The binder covered a largely helical surface of a MarR family winged helix-turn-helix transcriptional regulator from Algihabitans. Nonpolar side chains and glycines lay along this surface, bordered by loops with exposed backbone and by several basic residues.

Target sequence: MNPTPAAETLAEPSEDSTDGERAHGLQFEGVGARLREAYRLYMKALQDRLADENVPIGLWYFLCALWQEDGVSQRELSRRVGTVEPTAVGVLAQMERRGWVVRDRDPNDQRRRVVFLTDKGRDLRDRLKPVFESMEQPEVLGLAGQDLTLLCDLLEKLSRSVERSRLLRGI

Starting binder, a 63-residue minibinder: MLEEFMESLNDQQRNDLRILMWMVIDDPDDPEVQRLLRDFLREVGLSEEEIEEVIREGKVYWR

Structure prediction before any mutation:
């Protein structure tokens, strides 16, 4: 018995999940570990494609948040992305250097500073549409049609259930 | 060390780590980005030796 499965026994979720020092023995660990690894690899694929467009992956979450709603404070943006405020300050400084955002006073409360997308920042979403479309292709995902739809449905169900579970604990 | 460290963090801290590591990977010569990552790691309690190890492993993990 080969303790490290040979390459011929690839990708099959079999009882042979108990191997070696990197993947030895029980290399699984349930849904959390799988989600973490799949997300990491998906983001690497996205990073490669964003690099072709000269868009740093480190700015991605903040771009997404601002495309959904700009005119928000740094503090609110940090909260929406789920980071501490110093992280948001650093990301926004890089976005500002690229001409994607400006920071200005809130027209309704001059004590507040808010972040607005520039035209260049808004246009970037349209420029990146082919990137998003390419990430949905079978050569990236290995899934298509009903299998992809099912995965997305299951991920949404999982997300709702986990969030409900956290709220019930009072966290 | 990296995966064990990440398991000790809450969700927000893991998100910060990922974003800061991406910023360092994207722009390794920016001293402000380096400082932000290192300040974060100190705040969550790592020694200077542990900080260097986490950064080294993270550059492989997220690259």
């Amino acid at each position: 018995m080969n303790p490290t499965p040979a390459a011929e026994t690839l990708a099959e979720p079999s009882e042979d999940s108990t191997d070696g020092e990197r993947a030895h023995g029980l290399q699984f660990e349930g849904v959390g570990a799988r989600l973490r690894e799949a997300y990491r690899l998906y983001m690497k694929a996205l990073q490669d494609r964003l690099a072709d467009e000269n868009v740093p992956i480190g700015l991605w979450y903040f771009l997404c948040a601002l495309w959904q709603e700009d005119g928000v404070s740094q503090r609110e943006l940090s909260r929406r992305v789920g980071t501490v405020e110093p992280t948001a300050v650093g990301v926004l400084a890089q976005m500002e250097r690229r001409g994607w955002v400006v920071r200005d006073r809130d027209p309704n409360d001059q004590r507040r500073r808010v972040v607005f997308l520039t035209d260049k920042g808004r246009d970037l979403r349209d420029r990146l549409k082919p990137v998003f479309e390419s990430m949905e292709q079978p050569e990236v995902l290995g899934l298509a049609g009903q299998d992809l739809t099912l995965l997305c449905d299951l991920l949404e169900k999982l997300s709702r259930s986990v969030e409900r579970s956290r709220l019930l604990r009072g966290i | 060390m990296l995966e064990e460290f990440m398991e000790s963090l809450n969700d927000q801290q893991r998100n910060d780590l990922r974003i800061l590591m991406w910023m360092v990977i994207d722009d390794p010569d920016d001293p402000e980005v380096q400082r932000l990552l290192r300040d974060f790691l100190r705040e969550v309690g790592l020694s200077e030796e542990e900080i260097e190890e986490v950064i080294r492993e993270g550059k492989v993990y997220w690259r």

All structures and outcomes here came from comparing computed interfaces, and none was measured. Each variant was made from the running best and judged against it. The binder met the target mainly through its second helix, and every mutation below was in the binder.

## Variant 1: Ile19→Leu

Ile19, in the second helix, rested against the target's Tyr61 and Thr87. With Ile19→Leu, the binder was predicted to bind less avidly. No reliable bound arrangement emerged. Leucine is equally large but branches farther from the backbone, so shape probably mattered here.

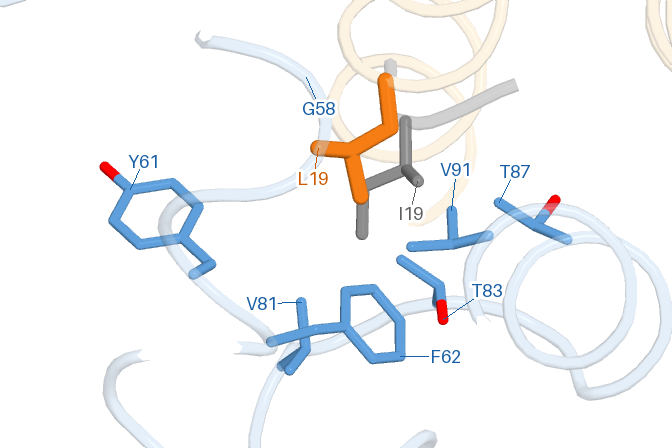
Ile19→Leu near target Tyr61 and Thr87, with the old side chain gray, the new one orange and target residues blue. These views use one predicted model apiece and draw its polar contacts as dashes; some don't hold up in repeat predictions, and the text doesn't count them.

## Variant 2: Trp22→Met

Trp22, a turn farther along, lay against the target's Met43, Ile57, Gly58 and Tyr61. Trp22→Met was evaluated, and the computed call was strongly unfavorable. The binder could not be placed with confidence. A thin, flexible chain presumably could not cover this nonpolar patch as the broad indole ring had.

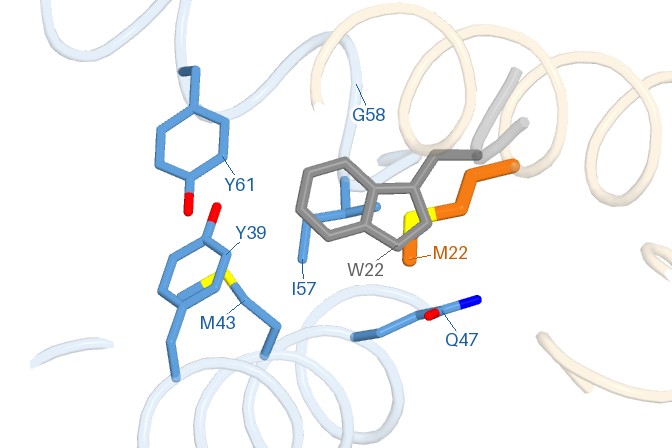
Trp22→Met with target Met43, Ile57, Gly58 and Tyr61.

## Variant 3: Asn15→Gln

Asn15, also in the second helix, hydrogen-bonded to the target backbone at Val81 and Gly82. The Asn15→Gln variant gained substantially in predicted affinity and became the running best. Glutamine kept the Val81 bond and nestled against target Tyr61, Gly82 and Thr83, although binder Arg18 drew away from that tyrosine. The extra methylene probably let the side chain pack while its amide still reached the backbone.

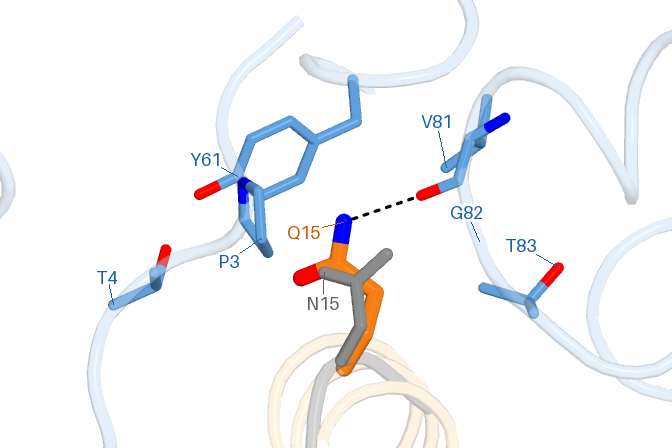
Asn15→Gln with target Tyr61, Val81, Gly82 and Thr83.

## Variant 4: Asp26→His

Asp26, late in the second helix, touched target Pro56 and hydrogen-bonded to the backbone of Ile57 and Gly58. With Asp26→His, the modelled binder fell far short of the running best. Histidine kept only the Pro56 contact. Binder Asp27 gained a salt bridge to target Arg98, but Ile19, Met23 and Leu36 each lost some packing. Histidine apparently gave up the backbone bonds without adding enough in return.

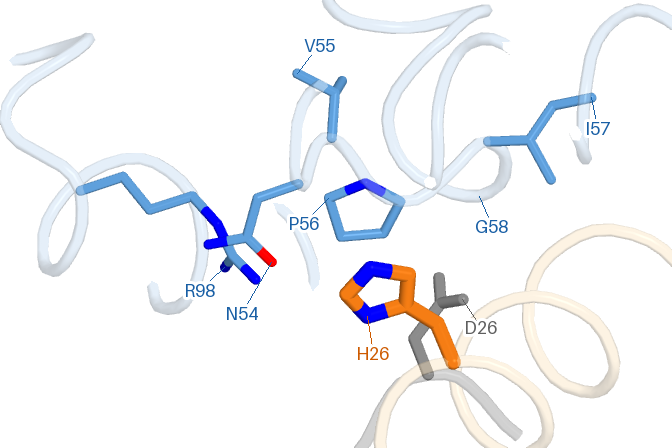
Asp26→His with target Pro56, Ile57, Gly58 and Arg98.

## Variant 5: Trp22→Leu

Trp22→Leu altered the residue spanning target Met43, Ile57, Gly58 and Tyr61. Modelling suggested that the binder lost much of its affinity, and it yielded no dependable complex. Taken with the methionine result, this implied that the patch needed a large, flat side chain and that hydrophobicity alone was insufficient.

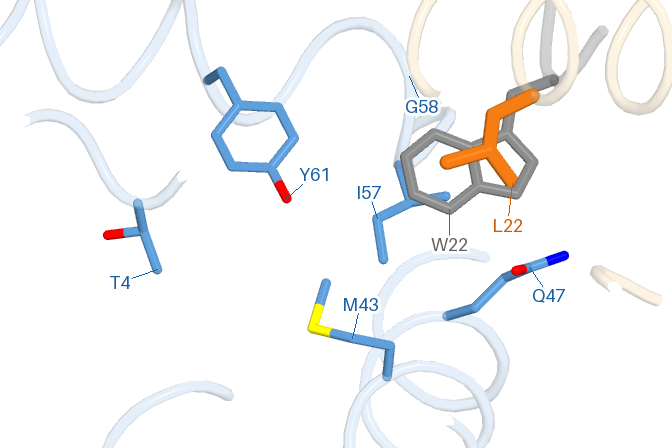
Trp22→Leu with target Met43, Ile57, Gly58 and Tyr61.

## Variant 6: Gln12→Tyr and Asp30→Gln

Gln12, early in the second helix, leaned on target Thr83, while Asp30, in the following loop, formed a salt bridge with target Arg97. Together, Gln12→Tyr and Asp30→Gln were predicted to be a severe impairment. Tyrosine lay against Gly82 and Thr83, but the neutral Gln30 only grazed Gln94 and Arg97. Losing the charge pair was a plausible cause, though neither mutation was tested alone.

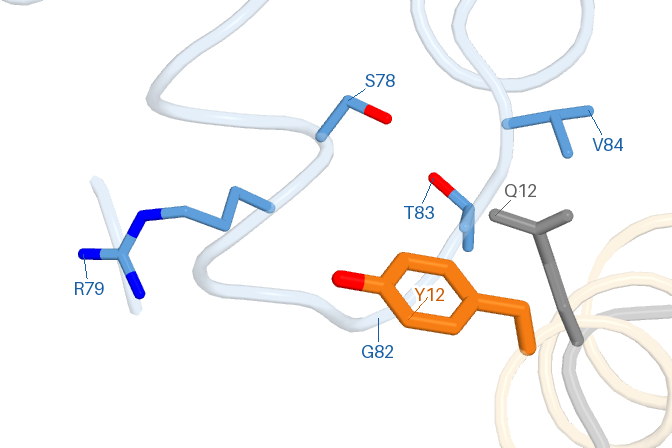
Gln12→Tyr with target Gly82 and Thr83.

## Variant 7: Arg18→Tyr

Arg18, in the second helix, now only brushed the target's Tyr61. With Arg18→Tyr, the binder was expected to bind far less avidly, and its position on the target became uncertain. So faint an original contact did not explain the drop, although a rigid ring may have been hard to accommodate.

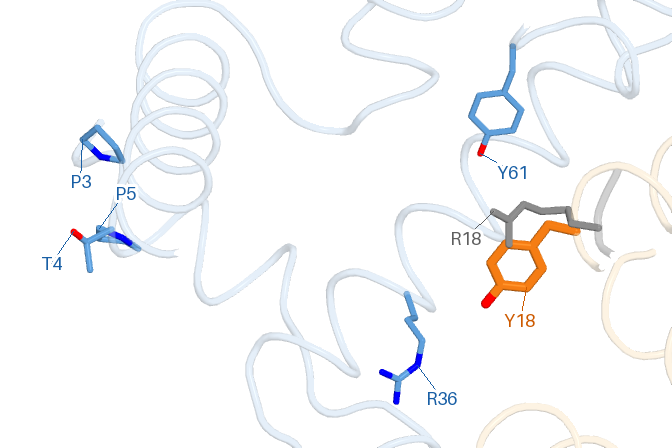
Arg18→Tyr with target Arg36 and Tyr61.

## Variant 8: Leu36→Phe

Leu36, in the third helix, sat against target Pro86. For Leu36→Phe, the computed verdict was strongly unfavorable. Phenylalanine left the proline and settled on target Val89 and Gly90. The larger ring probably did not fit where leucine had, and its new contacts seemed a poor substitute.

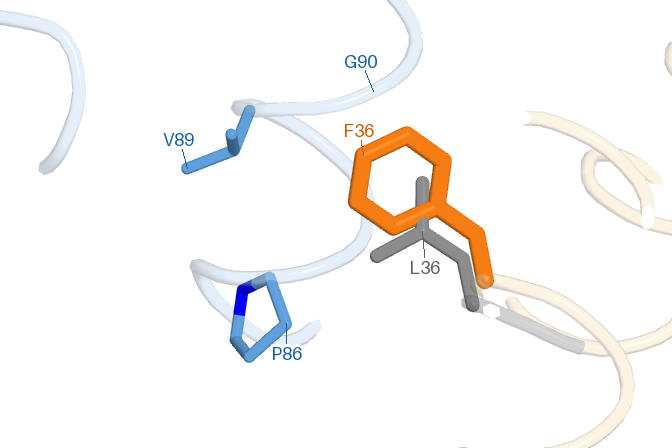
Leu36→Phe with target Pro86, Val89 and Gly90.

## Variant 9: Tyr61→Ala

The binder's own Tyr61, in its fourth helix, lay against target Arg40. The Tyr61→Ala variant lost predicted affinity by a wide margin. Alanine scarcely reached the arginine, and binder Gln15, Trp22 and Met23 also shed contacts. An aromatic face suits the long, flat-ended arginine side chain, and this one may have helped steady the whole binder.

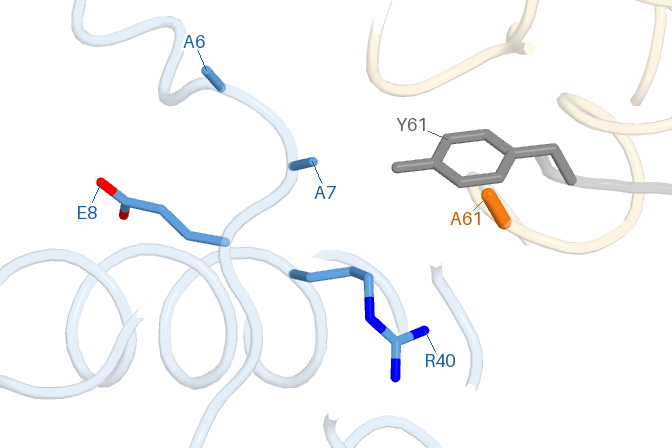
Binder Tyr61→Ala with target Arg40.

## Variant 10: Asp30→Ser and Tyr61→Phe

Asp30 paired with target Arg97, and binder Tyr61 rested on target Arg40. Carrying Asp30→Ser and Tyr61→Phe, the binder underperformed the running best in the prediction. Phenylalanine preserved the Arg40 packing, whereas serine made no lasting contact. That pointed toward the missing salt bridge, but a role for the tyrosine hydroxyl could not be excluded.

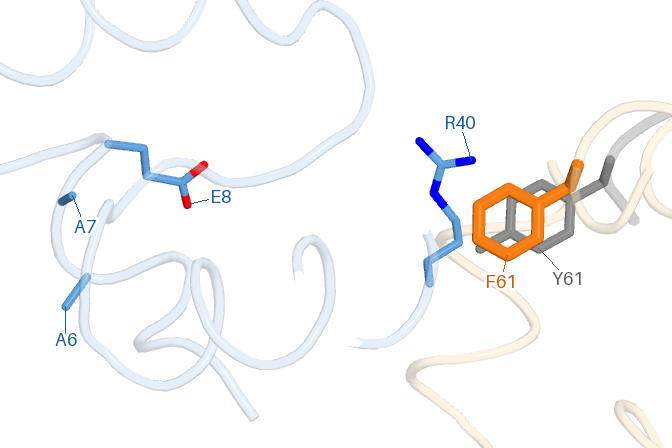
Binder Tyr61→Phe with target Arg40.

## Variant 11: Arg63→Trp

Arg63, the binder's last residue, hydrogen-bonded through its backbone to target Lys44. Upon Arg63→Trp, modelled affinity fell sharply, and no trustworthy binding mode remained. The contacts did not account for this, since tryptophan could in principle have made the same backbone bond.

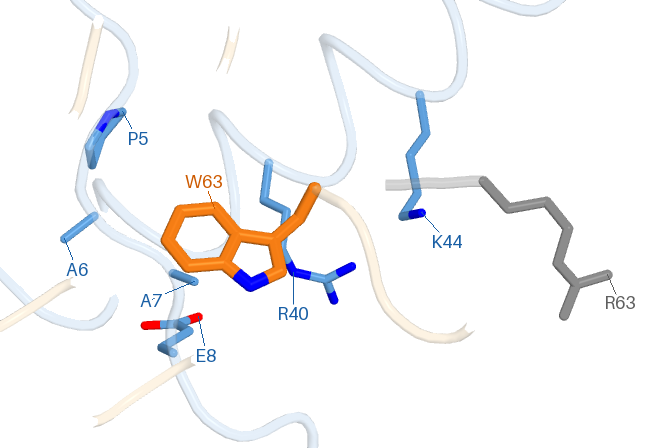
Arg63→Trp, laid onto the earlier design's pose, with target Arg40 and Lys44.

## Variant 12: Glu3→Leu and Met23→Gln

Glu3, in the first helix, had no consistent partner, while Met23, in the second, fitted against target Gly90, Val91 and Gln94. Glu3→Leu with Met23→Gln was computed to be a major impairment. Leu3 skimmed target Arg36, Gln23 kept only a faint hold on the methionine's partners, and binder Leu36 slipped off Pro86. A polar amide on a mostly nonpolar patch was the likelier culprit, though the pairing left this unproven.

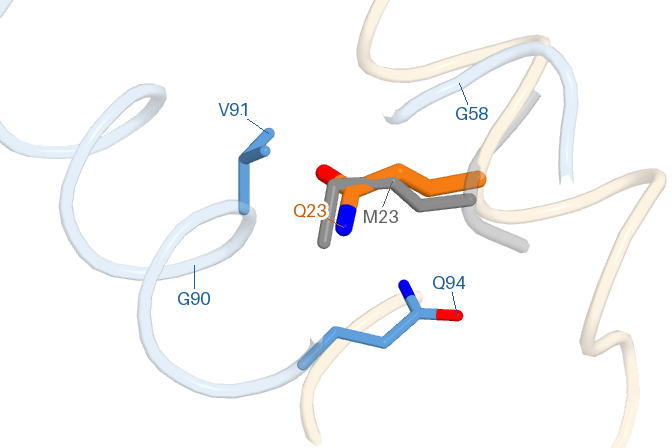
Met23→Gln with target Gly90, Val91 and Gln94.

## Variant 13: Arg18→Gln

Arg18 still made only glancing contact with the target's Tyr61. With Arg18→Gln, the binder was predicted to bind more avidly, and this mutation joined Gln15 in the running best. Glutamine packed against target Tyr39 and hydrogen-bonded to it. A flexible, neutral amide apparently suited this spot better than either the long, charged arginine or the bulky tyrosine.

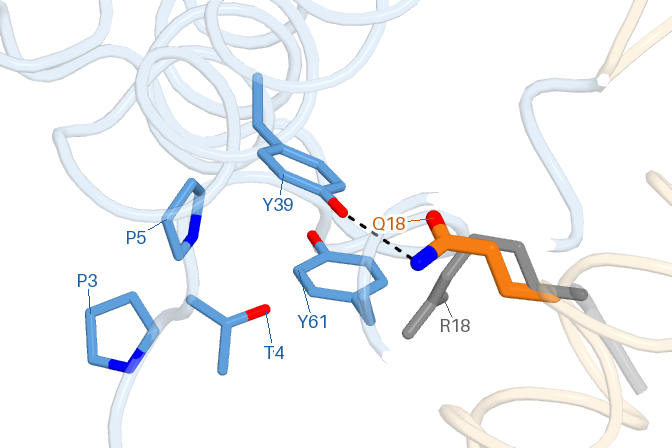
Arg18→Gln with target Tyr39 and Tyr61.

## Variant 14: Asp16→Glu

Asp16, in the second helix, tucked against target Thr83 and Val84, hydrogen-bonding to the Val84 backbone and to Thr87. The modelled assessment of Asp16→Glu was strongly unfavorable. Glutamate kept both bonds but packed on Thr87 in place of Val84. Meanwhile binder Gln12 left Thr83, Ile19 left Thr87, and Gln18 lost its bond to Tyr39. Satisfying the same partners with a longer side chain probably displaced the helix.

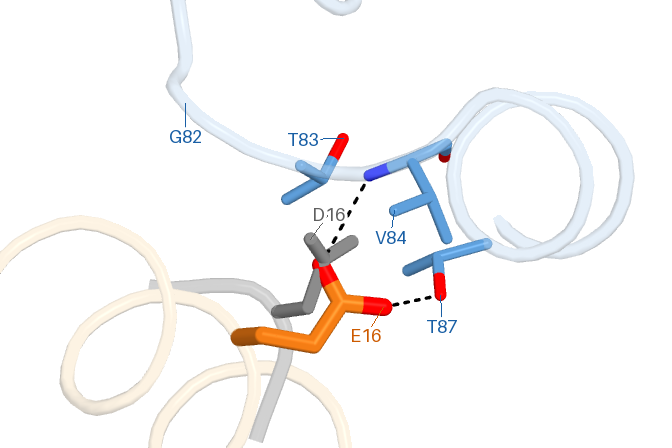
Asp16→Glu with target Thr83, Val84 and Thr87.

## Variant 15: Gln15→Tyr

Gln15 bonded to the backbone of target Val81 and lay against Gly82. The Gln15→Tyr variant suffered a large loss of predicted affinity, with no convincing bound structure. Asparagine and glutamine had both offered an amide to this stretch of backbone, and tyrosine was probably too bulky and stiff to imitate them.

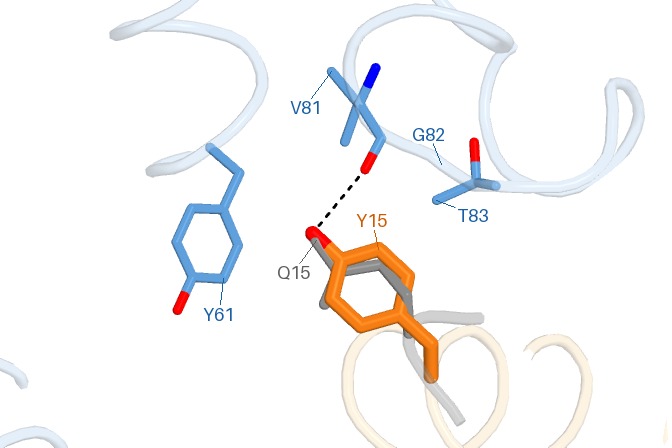
Gln15→Tyr with target Tyr61, Val81 and Gly82.

## Variant 16: Asp26→Trp and Val33→Leu

Asp26 touched target Pro56 and bonded to the Ile57 and Gly58 backbone, while Val33, in the third helix, just reached target Gln94. With Asp26→Trp and Val33→Leu, the modelled binder outperformed the running best, and both mutations were carried forward.

Tryptophan gave up the backbone bonds but spread across target Ala51, Asn54, Val55 and Pro56. Binder Trp22 gained a hydrogen bond to target Gln47, Met23 lost Gly90, and Leu33 remained marginal. The indole may have covered enough surface to repay the lost bonds where the smaller histidine had not, although a contribution from Leu33 could not be separated out.

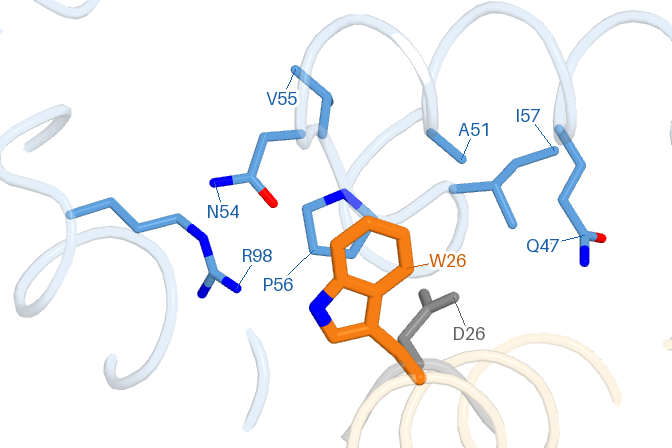
Asp26→Trp with target Ala51, Asn54, Val55 and Pro56.

## Variant 17: Glu7→Asp and Tyr61→Glu

Glu7, in the first helix, had originally paired with target Arg36 but by now had no steady partner. Binder Tyr61 lay on target Arg40 and bonded through its backbone to Lys44. Modelling suggested that, upon Glu7→Asp and Tyr61→Glu, the binder lost affinity.

Asp7 found no partner either, and Glu61 kept only the backbone bond, forming no salt bridge with Arg40. Binder Ile19 regained the target's Tyr61, but Gln15 left Gly82 and Trp22 lost its Gln47 bond. As with alanine, removal of the ring was a likely cost, though here it was not isolated.

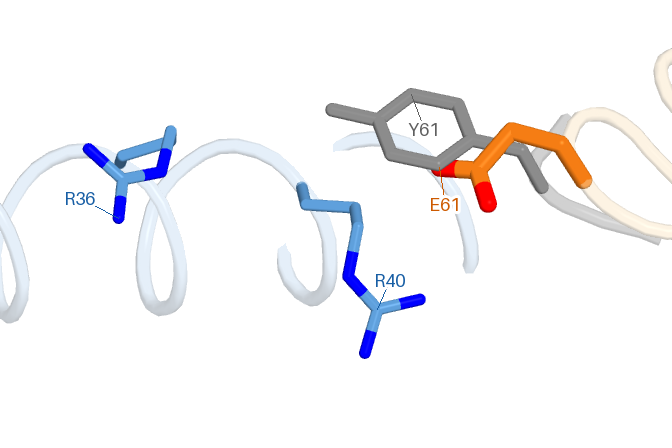
Binder Tyr61→Glu with target Arg36 and Arg40.

## Variant 18: Leu33→Asp

Leu33 lay at the fringe of the interface, just within reach of target Gln94. Leu33→Asp was predicted to be a serious impairment, leaving the binder without a credible placement. That slight contact hardly explained the result. Aspartate is a poor helix former and costly to bury, so it may have disturbed the binder's own fold.

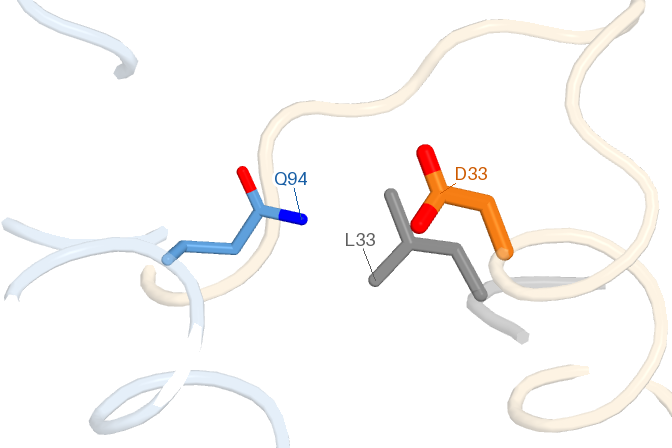
Leu33→Asp, laid onto the earlier design's pose, with target Gln94.

## The final design

The overall best was variant 16, carrying Asn15→Gln, Arg18→Gln, Asp26→Trp and Val33→Leu. Its interface was modelled with confidence and its predicted binding far exceeded that of the start, though whether it really binds remained unknown.

Final sequence: MLEEFMESLNDQQRQDLQILMWMVIWDPDDPELQRLLRDFLREVGLSEEEIEEVIREGKVYWR

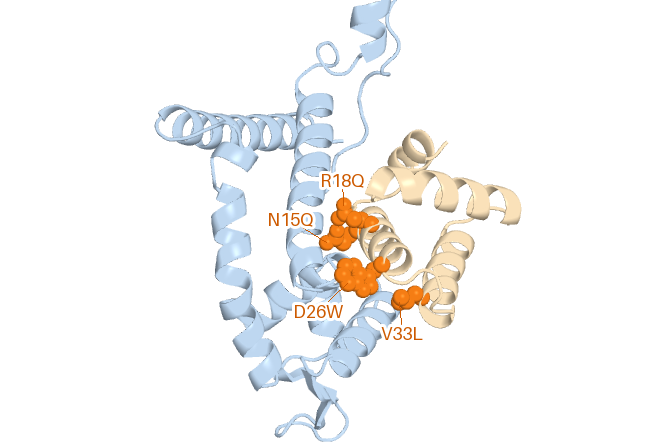
The whole final complex, with the target pale blue, the binder pale orange and side chains that differ from the start as orange spheres.

## What the target wanted

The predictions favored a second helix with closely fitted polar residues at one end and broad nonpolar ones at the other. At the polar end, that meant Gln15 for the target's Val81 backbone, the short Asp16 for Val84 and Thr87, and Gln18 for Tyr39. Farther along, it meant the β-branched Ile19 on Thr87 and the large Trp22 over Met43, Ile57, Gly58 and target Tyr61. Met23 against Val91 and Trp26 over the Asn54–Pro56 loop were also favored, on evidence from paired mutations.

Around that helix, the predictions favored Leu36 on target Pro86, an aromatic ring at binder position 61 against Arg40, a nonpolar residue at 33 and, less certainly, Asp30 opposite Arg97. They argued against aromatic rings at binder positions 15, 18, 36 and 63, smaller side chains at 22, histidine at 26 and aspartate at 33. Even conservative swaps, such as leucine at 19 or glutamate at 16, were best avoided, which suggested that length and shape counted as much as chemical class on this surface.